The target was dethiobiotin synthetase from Cyanobacteriota: MDYKTACEFAIAQGLPTGENPDAFLLRLQAGEPPVPGQVTSLLLALSIIAEQSQEQQLLERHLVCALHRLAMESRQAFVQHKQSGLIWPPLLDQDLTRIAIAVGKIFAPQQAIALRPGQ

The starting design was an 80-residue minibinder: MKMSKKDKKKKAKKLGKKIKRDTAYMLDYLVQESKDVIKEAKSPKSGEALREAISEAISVLNTMIKAYEDYKDELEEILN

Computed backbone of the complex, before any changes:
């Protein structure tokens, strides 16, 4: 998966146009767990974006919007449905944390390096 | 003991669907954790990342064991 494809995938999952009812954010908002392999593919795309955007000072606006929604609105949907009594699959909570951390690495790639002690 | 035959079938069907859904999700998660452990074991770098990958895999396994114990208990309850 190349950078362009990774960005297009992240945008499709976090900023859906309504043509794909199985988009990650739409499923969680409807109270449905991700489809099989969806989180794995999303985390791969986010890692590629983080690795290949290290030298970039600018991110495309739609990508930034999608990343924000994937980190924040997905968690919000999870919490709201759980409070309404929905039982999510075990480990989805952990996957949402992984997604939020991966988005943080895209926005602040120096932060992961700067946290290494004694270097 | 207190549940009708019809109620037991309905509860069993619902539980079976939950177990199938949850098991598929958890198994996929564990496969990814095992890949992380393999990656860090092959890395020539520090053992800190390997320790973290192993610790996370153990945590995932503990979550799965607890869930499977709960599924077993729920199925046993239907048998009563």
């Amino acid at each position: 998966m190349d950078y362009k494809t990774a960005c297009e995938f992240a945008i499709a999952q976090g900023l859906p146009t309504g043509e794909n009812p199985d988009a990650f954010l739409l499923r969680l908002q409807a109270g449905e767990p991700p489809v099989p392999g969806q989180v794995t593919s999303l985390l791969l795309a986010l890692s590629i974006i983080a690795e290949q955007s290290q030298e970039q000072q600018l991110l495309e606006r739609h990508l930034v919007c999608a990343l924000h929604r994937l980190a924040m609105e997905s968690r919000q949907a999870f919490v709201q449905h759980k409070q309404s009594g929905l039982i999510w699959p075990p480990l989805l909570d952990q996957d949402l944390t992984r997604i939020a951390i991966a988005v943080g690495k895209i926005f602040a790639p120096q932060q992961a390096i700067a946290l290494r002690p004694g270097q | 003991m207190k549940m009708s035959k019809k109620d037991k079938k309905k509860k069993a069907k619902k539980l079976g669907k939950k177990i199938k859904r949850d098991t598929a999700y958890m198994l996929d998660y564990l496969v990814q954790e095992s890949k992380d452990v393999i990656k860090e074991a092959k890395s020539p770098k520090s053992g800190e990342a390997l320790r973290e990958a192993i610790s996370e895999a153990i945590s995932v396994l503990n979550t799965m064991i607890k869930a499977y114990e709960d599924y077993k208990d729920e199925l046993e309850e239907i048998l009563n």

The site on the target combined two proline-rich loops, Pro33 to Gly37 and Ile87 to Pro90, with neighboring helical surface. There the hydrophobic Val39, Leu91 and Leu92 lay alongside the polar Thr40 and Gln94 and the charged Asp95 and Arg98. The binder faced this surface with two helices.

All structures and binding outcomes here came from prediction, and none was measured. Each trial made one mutation in the best design so far, the parent sequence.

## Trial 1: Tyr29Glu

Tyr29, on binder helix 1, lay against the target's Leu91, Gln94, Asp95 and Arg98, hydrogen bonding to the arginine. The Tyr29Glu mutant looked like an improvement in predicted binding and was carried forward. Glu29 kept the Leu91 contact and formed a salt bridge with Arg98. Elsewhere, binder Glu56 also paired with Arg98, and binder Asp28 bonded to the backbone of target Gly37. The added charge pairing probably outweighed the cost of placing a carboxylate near Asp95.

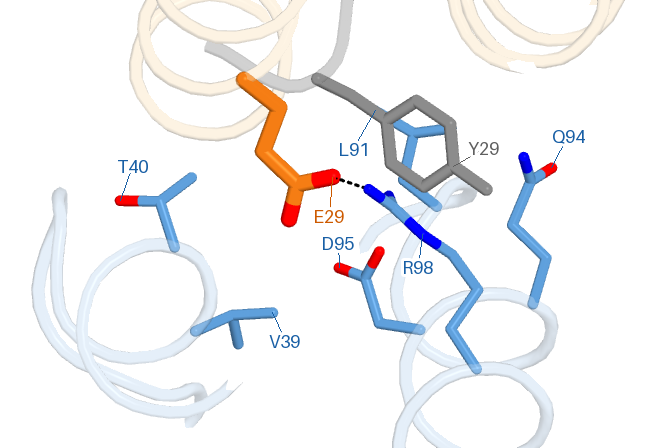
Tyr29Glu, with the old side chain in gray, the new one in orange, and target residues including Leu91, Asp95 and Arg98 in blue. Throughout, dashed lines are the polar contacts of just the one model drawn; a bond that most other predictions lack is treated as absent in the text.

## Trial 2: Glu29Trp

The new Glu29, touching target Leu91 and paired with Arg98, was exchanged for tryptophan. The Glu29Trp variant was predicted to be a worse binder than the parent sequence. The indole reached Leu91, Gln94, Asp95 and Arg98 and hydrogen bonded to Asp95, but the salt bridge was gone, and binder Ser59 and Val60 lost their respective contacts with Gln94 and Leu91. Charge apparently served this position better than bulk.

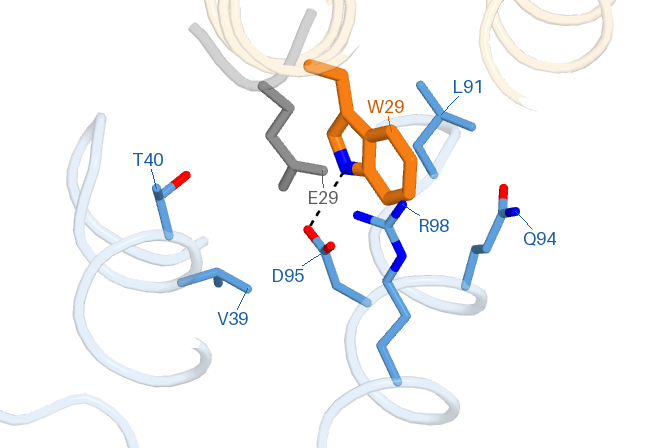
Glu29Trp beside target Leu91, Gln94, Asp95 and Arg98.

## Trial 3: Ala67Ser

Ala67, on binder helix 2, rested its methyl group on target Pro90. In the calculations, the Ala67Ser variant performed worse than the parent sequence. Serine only grazed the proline, and a hydroxyl was presumably a poor partner for that nonpolar ring.

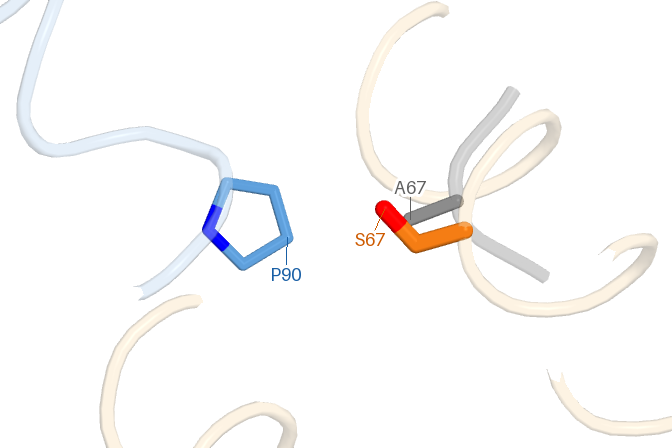
Ala67Ser next to target Pro90.

## Trial 4: Thr63Met

One turn earlier on helix 2, Thr63 contacted target Pro90 and Leu91 and hydrogen bonded to Gln94. Honestly, the Thr63Met mutant looked like a large step backward in the prediction. The binder could not be placed reliably, so there were no new contacts to interpret. The longer side chain may simply have had no room.

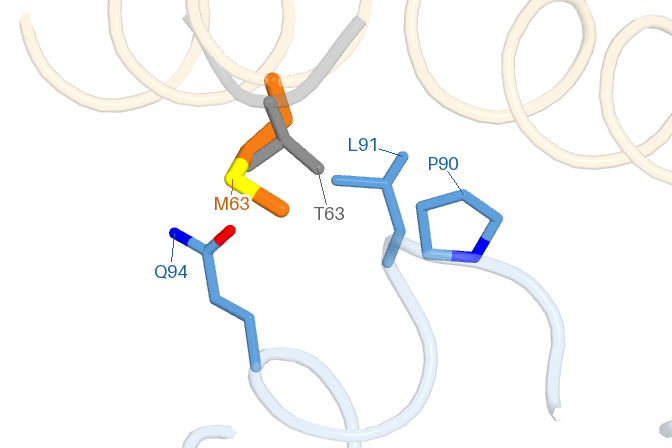
Thr63Met with target Pro90, Leu91 and Gln94.

## Trial 5: Gln32Glu

Gln32, on binder helix 1, leaned on target Thr40. The Gln32Glu variant was modelled as a poorer binder than the parent sequence. Glutamate still met Thr40, while binder Tyr25 slipped off target Leu92. The contacts explained little, though a charge with no positive partner may have been costly to desolvate.

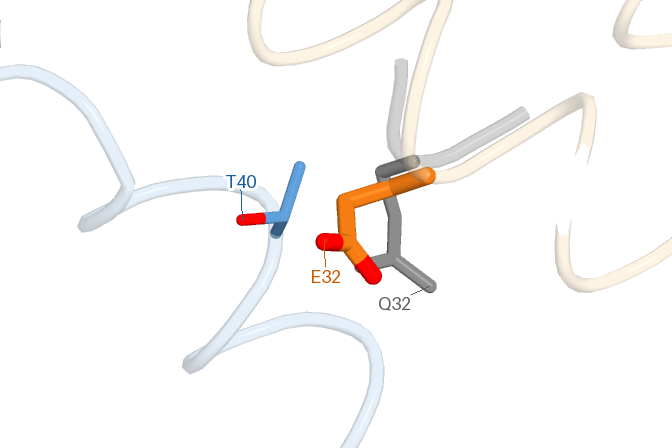
Gln32Glu next to target Thr40.

## Trial 6: Thr63Val

Binder Thr63, seated on target Pro90 and Leu91 and bonded to Gln94, was replaced by the similarly shaped valine. Against the target, the Thr63Val variant was predicted to perform on par with the parent sequence, and threonine stayed. Valine held both nonpolar contacts without the hydrogen bond. Together with the methionine result, this suggested that compact shape mattered more than the hydroxyl.

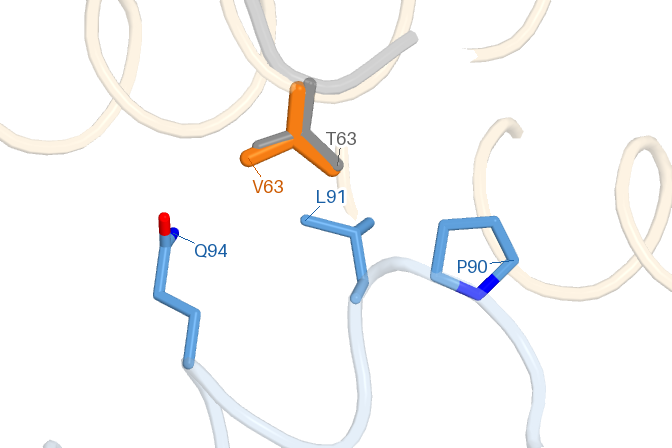
Thr63Val with target Pro90, Leu91 and Gln94.

## Trial 7: Arg21Tyr

Arg21, on binder helix 1, hydrogen bonded to the backbone of target Ile87 and lay along Pro89. The Arg21Tyr mutant looked like a gain in computed binding and was kept. Tyrosine engaged the target's other loop, settling against Pro33 and Pro36 and bonding to the backbone of Pro34. Aromatic rings pack well against prolines, which probably more than repaid the loss of the arginine's contacts and of binder Tyr25's contact with target Leu92.

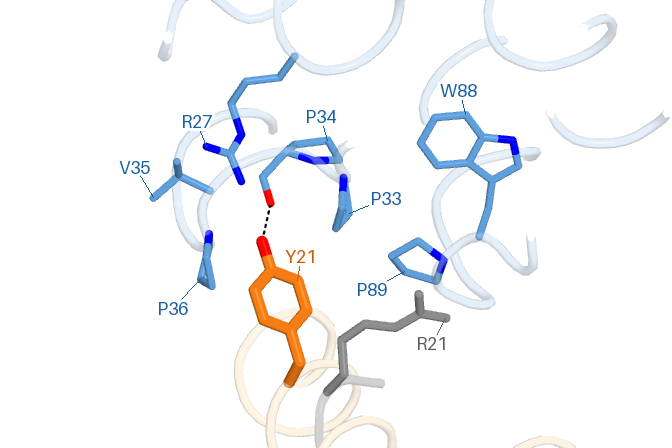
Arg21Tyr among target residues including Pro33, Pro34, Pro36 and Pro89.

## Trial 8: Tyr25Ile

Tyr25, a turn further along helix 1, sat among target Pro34, Val39, Pro89 and Leu91 and hydrogen bonded to Asp95. The Tyr25Ile variant was predicted to be about as good a binder as the parent sequence and was not adopted. Isoleucine touched only Pro36 and Pro89, but binder Tyr21 gained a hydrogen bond to target Arg27, and binder Asp28 came against target Thr40. Those adjustments may have offset the missing phenol.

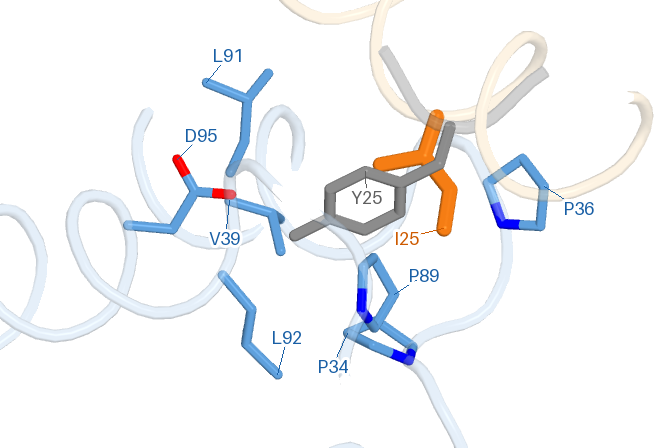
Tyr25Ile with target residues including Pro34, Pro36, Pro89 and Asp95.

## Trial 9: Lys18Arg

Lys18, on binder helix 1 at the rim of the interface, made only glancing contact with target Ile87. The Lys18Arg variant performed better than the parent sequence in the modelling, and the mutation joined Tyr29Glu and Arg21Tyr. Arginine was just as loosely engaged with Ile87, so the contacts did not explain the gain.

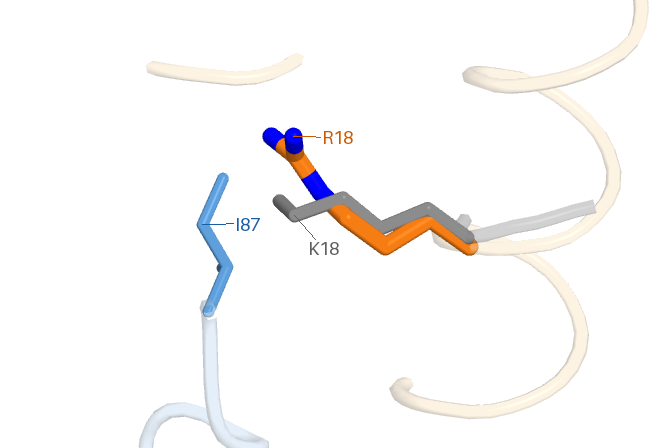
Lys18Arg near target Ile87.

## Trial 10: Val60Leu

Val60, on binder helix 2, was among the side chains surrounding target Leu91. The Val60Leu mutant looked like a step backward in predicted binding. Leucine met the same residue and picked up nothing new. Perhaps the larger, differently branched side chain fitted less comfortably, although the contacts did not show it.

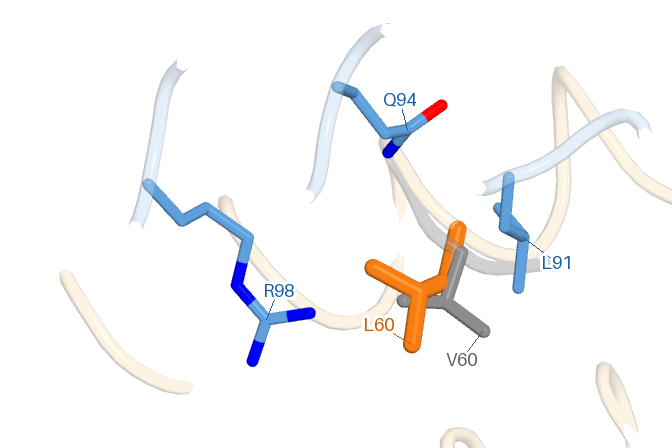
Val60Leu with target Leu91, Gln94 and Arg98.

## Trial 11: Tyr25Trp

Tryptophan replaced binder Tyr25, which spanned target Pro34, Val39, Pro89 and Leu91 and bonded to Asp95. The Tyr25Trp variant was computed to be a far worse binder than the parent sequence. The indole traded Leu91 for Leu92 and made no bond to Asp95. Binder Tyr21 gained contact with target Pro89, while binder Ala24 left target Pro36. The bigger ring may have shifted the helix while leaving Asp95 without its partner.

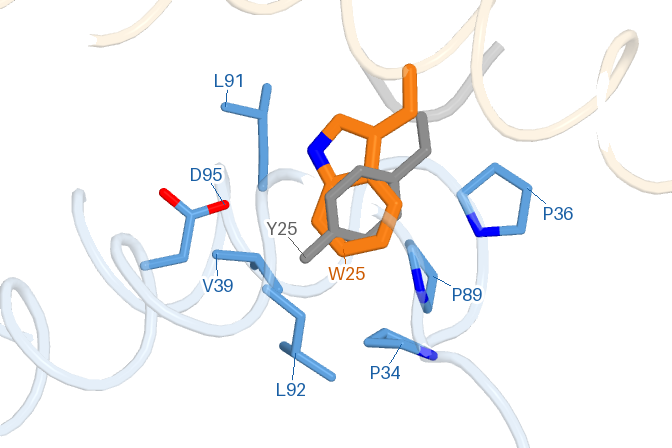
Tyr25Trp among target residues including Pro34, Leu91, Leu92 and Asp95.

## Trial 12: Asp22Pro

Asp22, within binder helix 1, lay against target Pro90. In the prediction, the Asp22Pro variant performed far worse than the parent sequence. No trustworthy arrangement of the complex emerged. Proline lacks the backbone amide hydrogen that a helix relies on, and it probably distorted the stretch carrying binder Tyr21 and Tyr25.

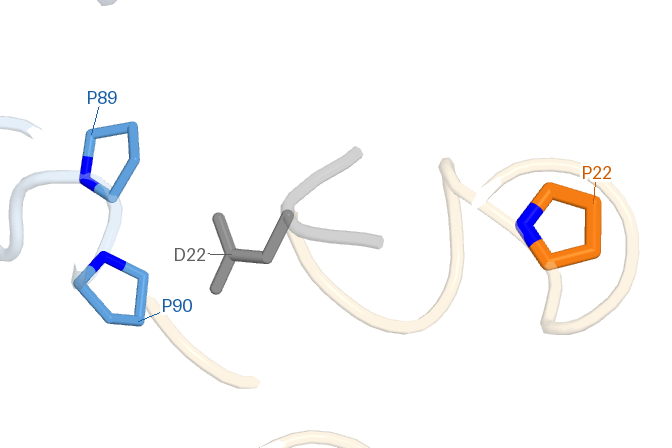
Asp22Pro, with the variant laid onto the earlier design's pose, beside target Pro89 and Pro90.

## Trial 13: Tyr25Phe

This mutation removed only the hydroxyl of binder Tyr25, its link to target Asp95, leaving the ring that touched Pro34, Val39, Pro89 and Leu91. Honestly, the Tyr25Phe mutant looked like a major setback for predicted binding. Phenylalanine kept those nonpolar contacts and added Leu92, while binder Tyr21 and Ala24 changed contacts as they had with tryptophan. An aromatic ring here seemed to need the bond to Asp95, although the smaller isoleucine had managed without it.

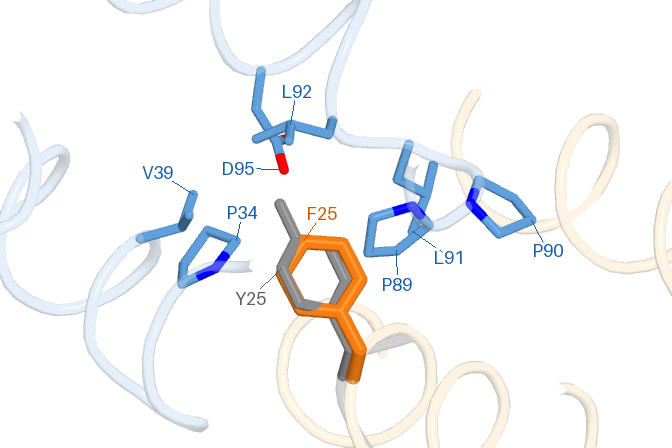
Tyr25Phe among target residues including Val39, Pro89, Leu91 and Asp95.

## Trial 14: Tyr71His

Tyr71, on binder helix 2, only brushed target Pro90. The Tyr71His variant was predicted to be a much weaker binder than the parent sequence. Histidine made no persistent contact with the target, and again binder Ala24 lost Pro36 as Tyr21 gained Pro89. So slight an original contact hardly explained the drop; the tyrosine may have helped hold the binder's helices in position.

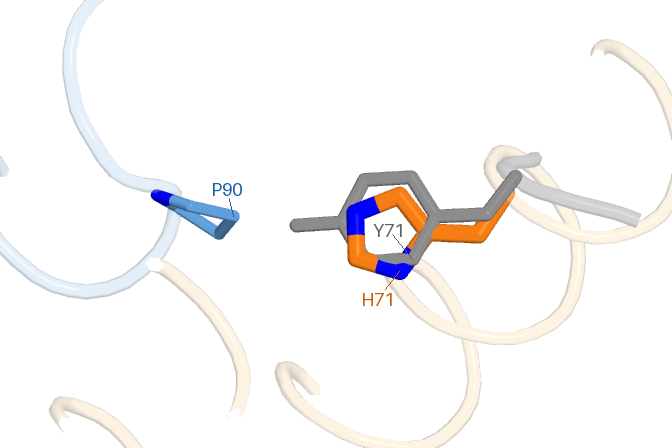
Tyr71His near target Pro90.

## Trial 15: Tyr25Met

Methionine took the place of binder Tyr25, with its contacts to target Pro34, Val39, Pro89 and Leu91 and its bond to Asp95. Against the target, the Tyr25Met variant was modelled as performing worse than the parent sequence. Methionine reached only Pro89, and binder Ala24 came away from target Pro36. It apparently gave up the tyrosine's interactions without the compensation seen with isoleucine.

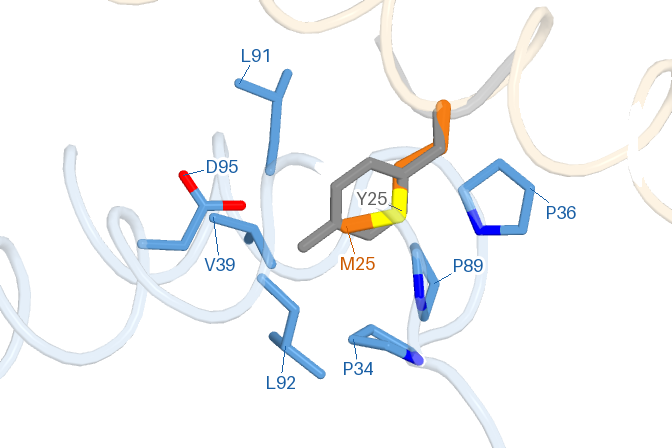
Tyr25Met with target residues including Pro34, Pro36, Pro89 and Asp95.

## Trial 16: Asp22Glu

Binder Asp22, resting on target Pro90, was lengthened by one methylene with its charge unchanged. The Asp22Glu mutant looked like a large step backward in computed binding. Glutamate touched Pro89 as well as Pro90, so lost contacts could not account for the result. Possibly its longer reach pushed the carboxylate into unfavorably nonpolar surroundings.

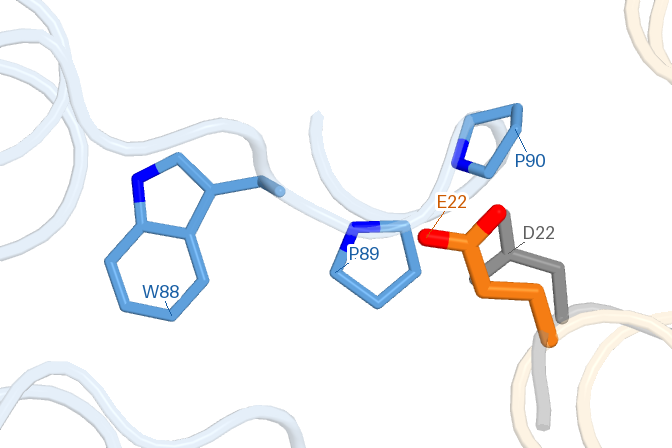
Asp22Glu beside target Trp88, Pro89 and Pro90.

## The final design

The best design was Lys18Arg/Arg21Tyr/Tyr29Glu, which had a confidently modelled interface and was predicted to bind far better than the starting design.

Its sequence was: MKMSKKDKKKKAKKLGKRIKYDTAYMLDELVQESKDVIKEAKSPKSGEALREAISEAISVLNTMIKAYEDYKDELEEILN

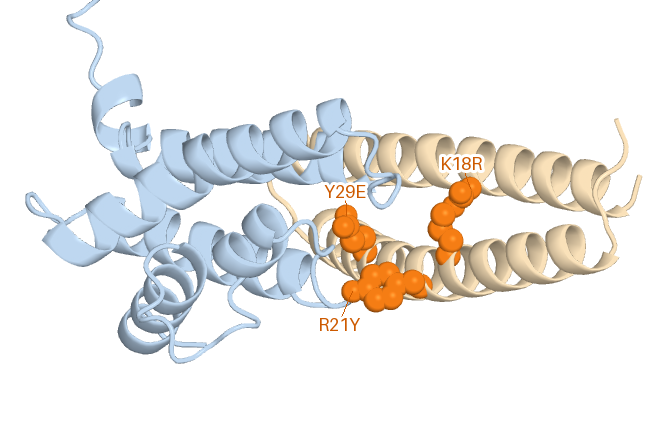
The whole final complex, with the target in pale blue, the binder in pale orange and the Lys18Arg/Arg21Tyr/Tyr29Glu side chains as orange spheres.

## What the target wanted from a binder

On helix 1, the predictions favored tyrosines that combined packing with a hydrogen bond: Tyr21 on the target's Pro33 to Pro36 loop, and Tyr25 between the loops, reaching Asp95. At binder position 25, isoleucine broke even, methionine was worse, and phenylalanine and tryptophan were far worse. Position 29 did best as glutamate, joining binder Glu33 and Glu56 around target Arg98. Arginine was preferred to lysine at binder position 18, for no evident reason.

Around target Pro90 and Leu91, which binder Met26 also covered, the predictions favored compact side chains on the binder: Asp22, Val60, threonine or valine at 63, and Ala67. They argued against longer residues at 22, 60 and 63, a proline within the helix at 22, a hydroxyl at 67, and an acid at 32 facing target Thr40. They also favored keeping binder Tyr71 over histidine, despite how little of the target it touched.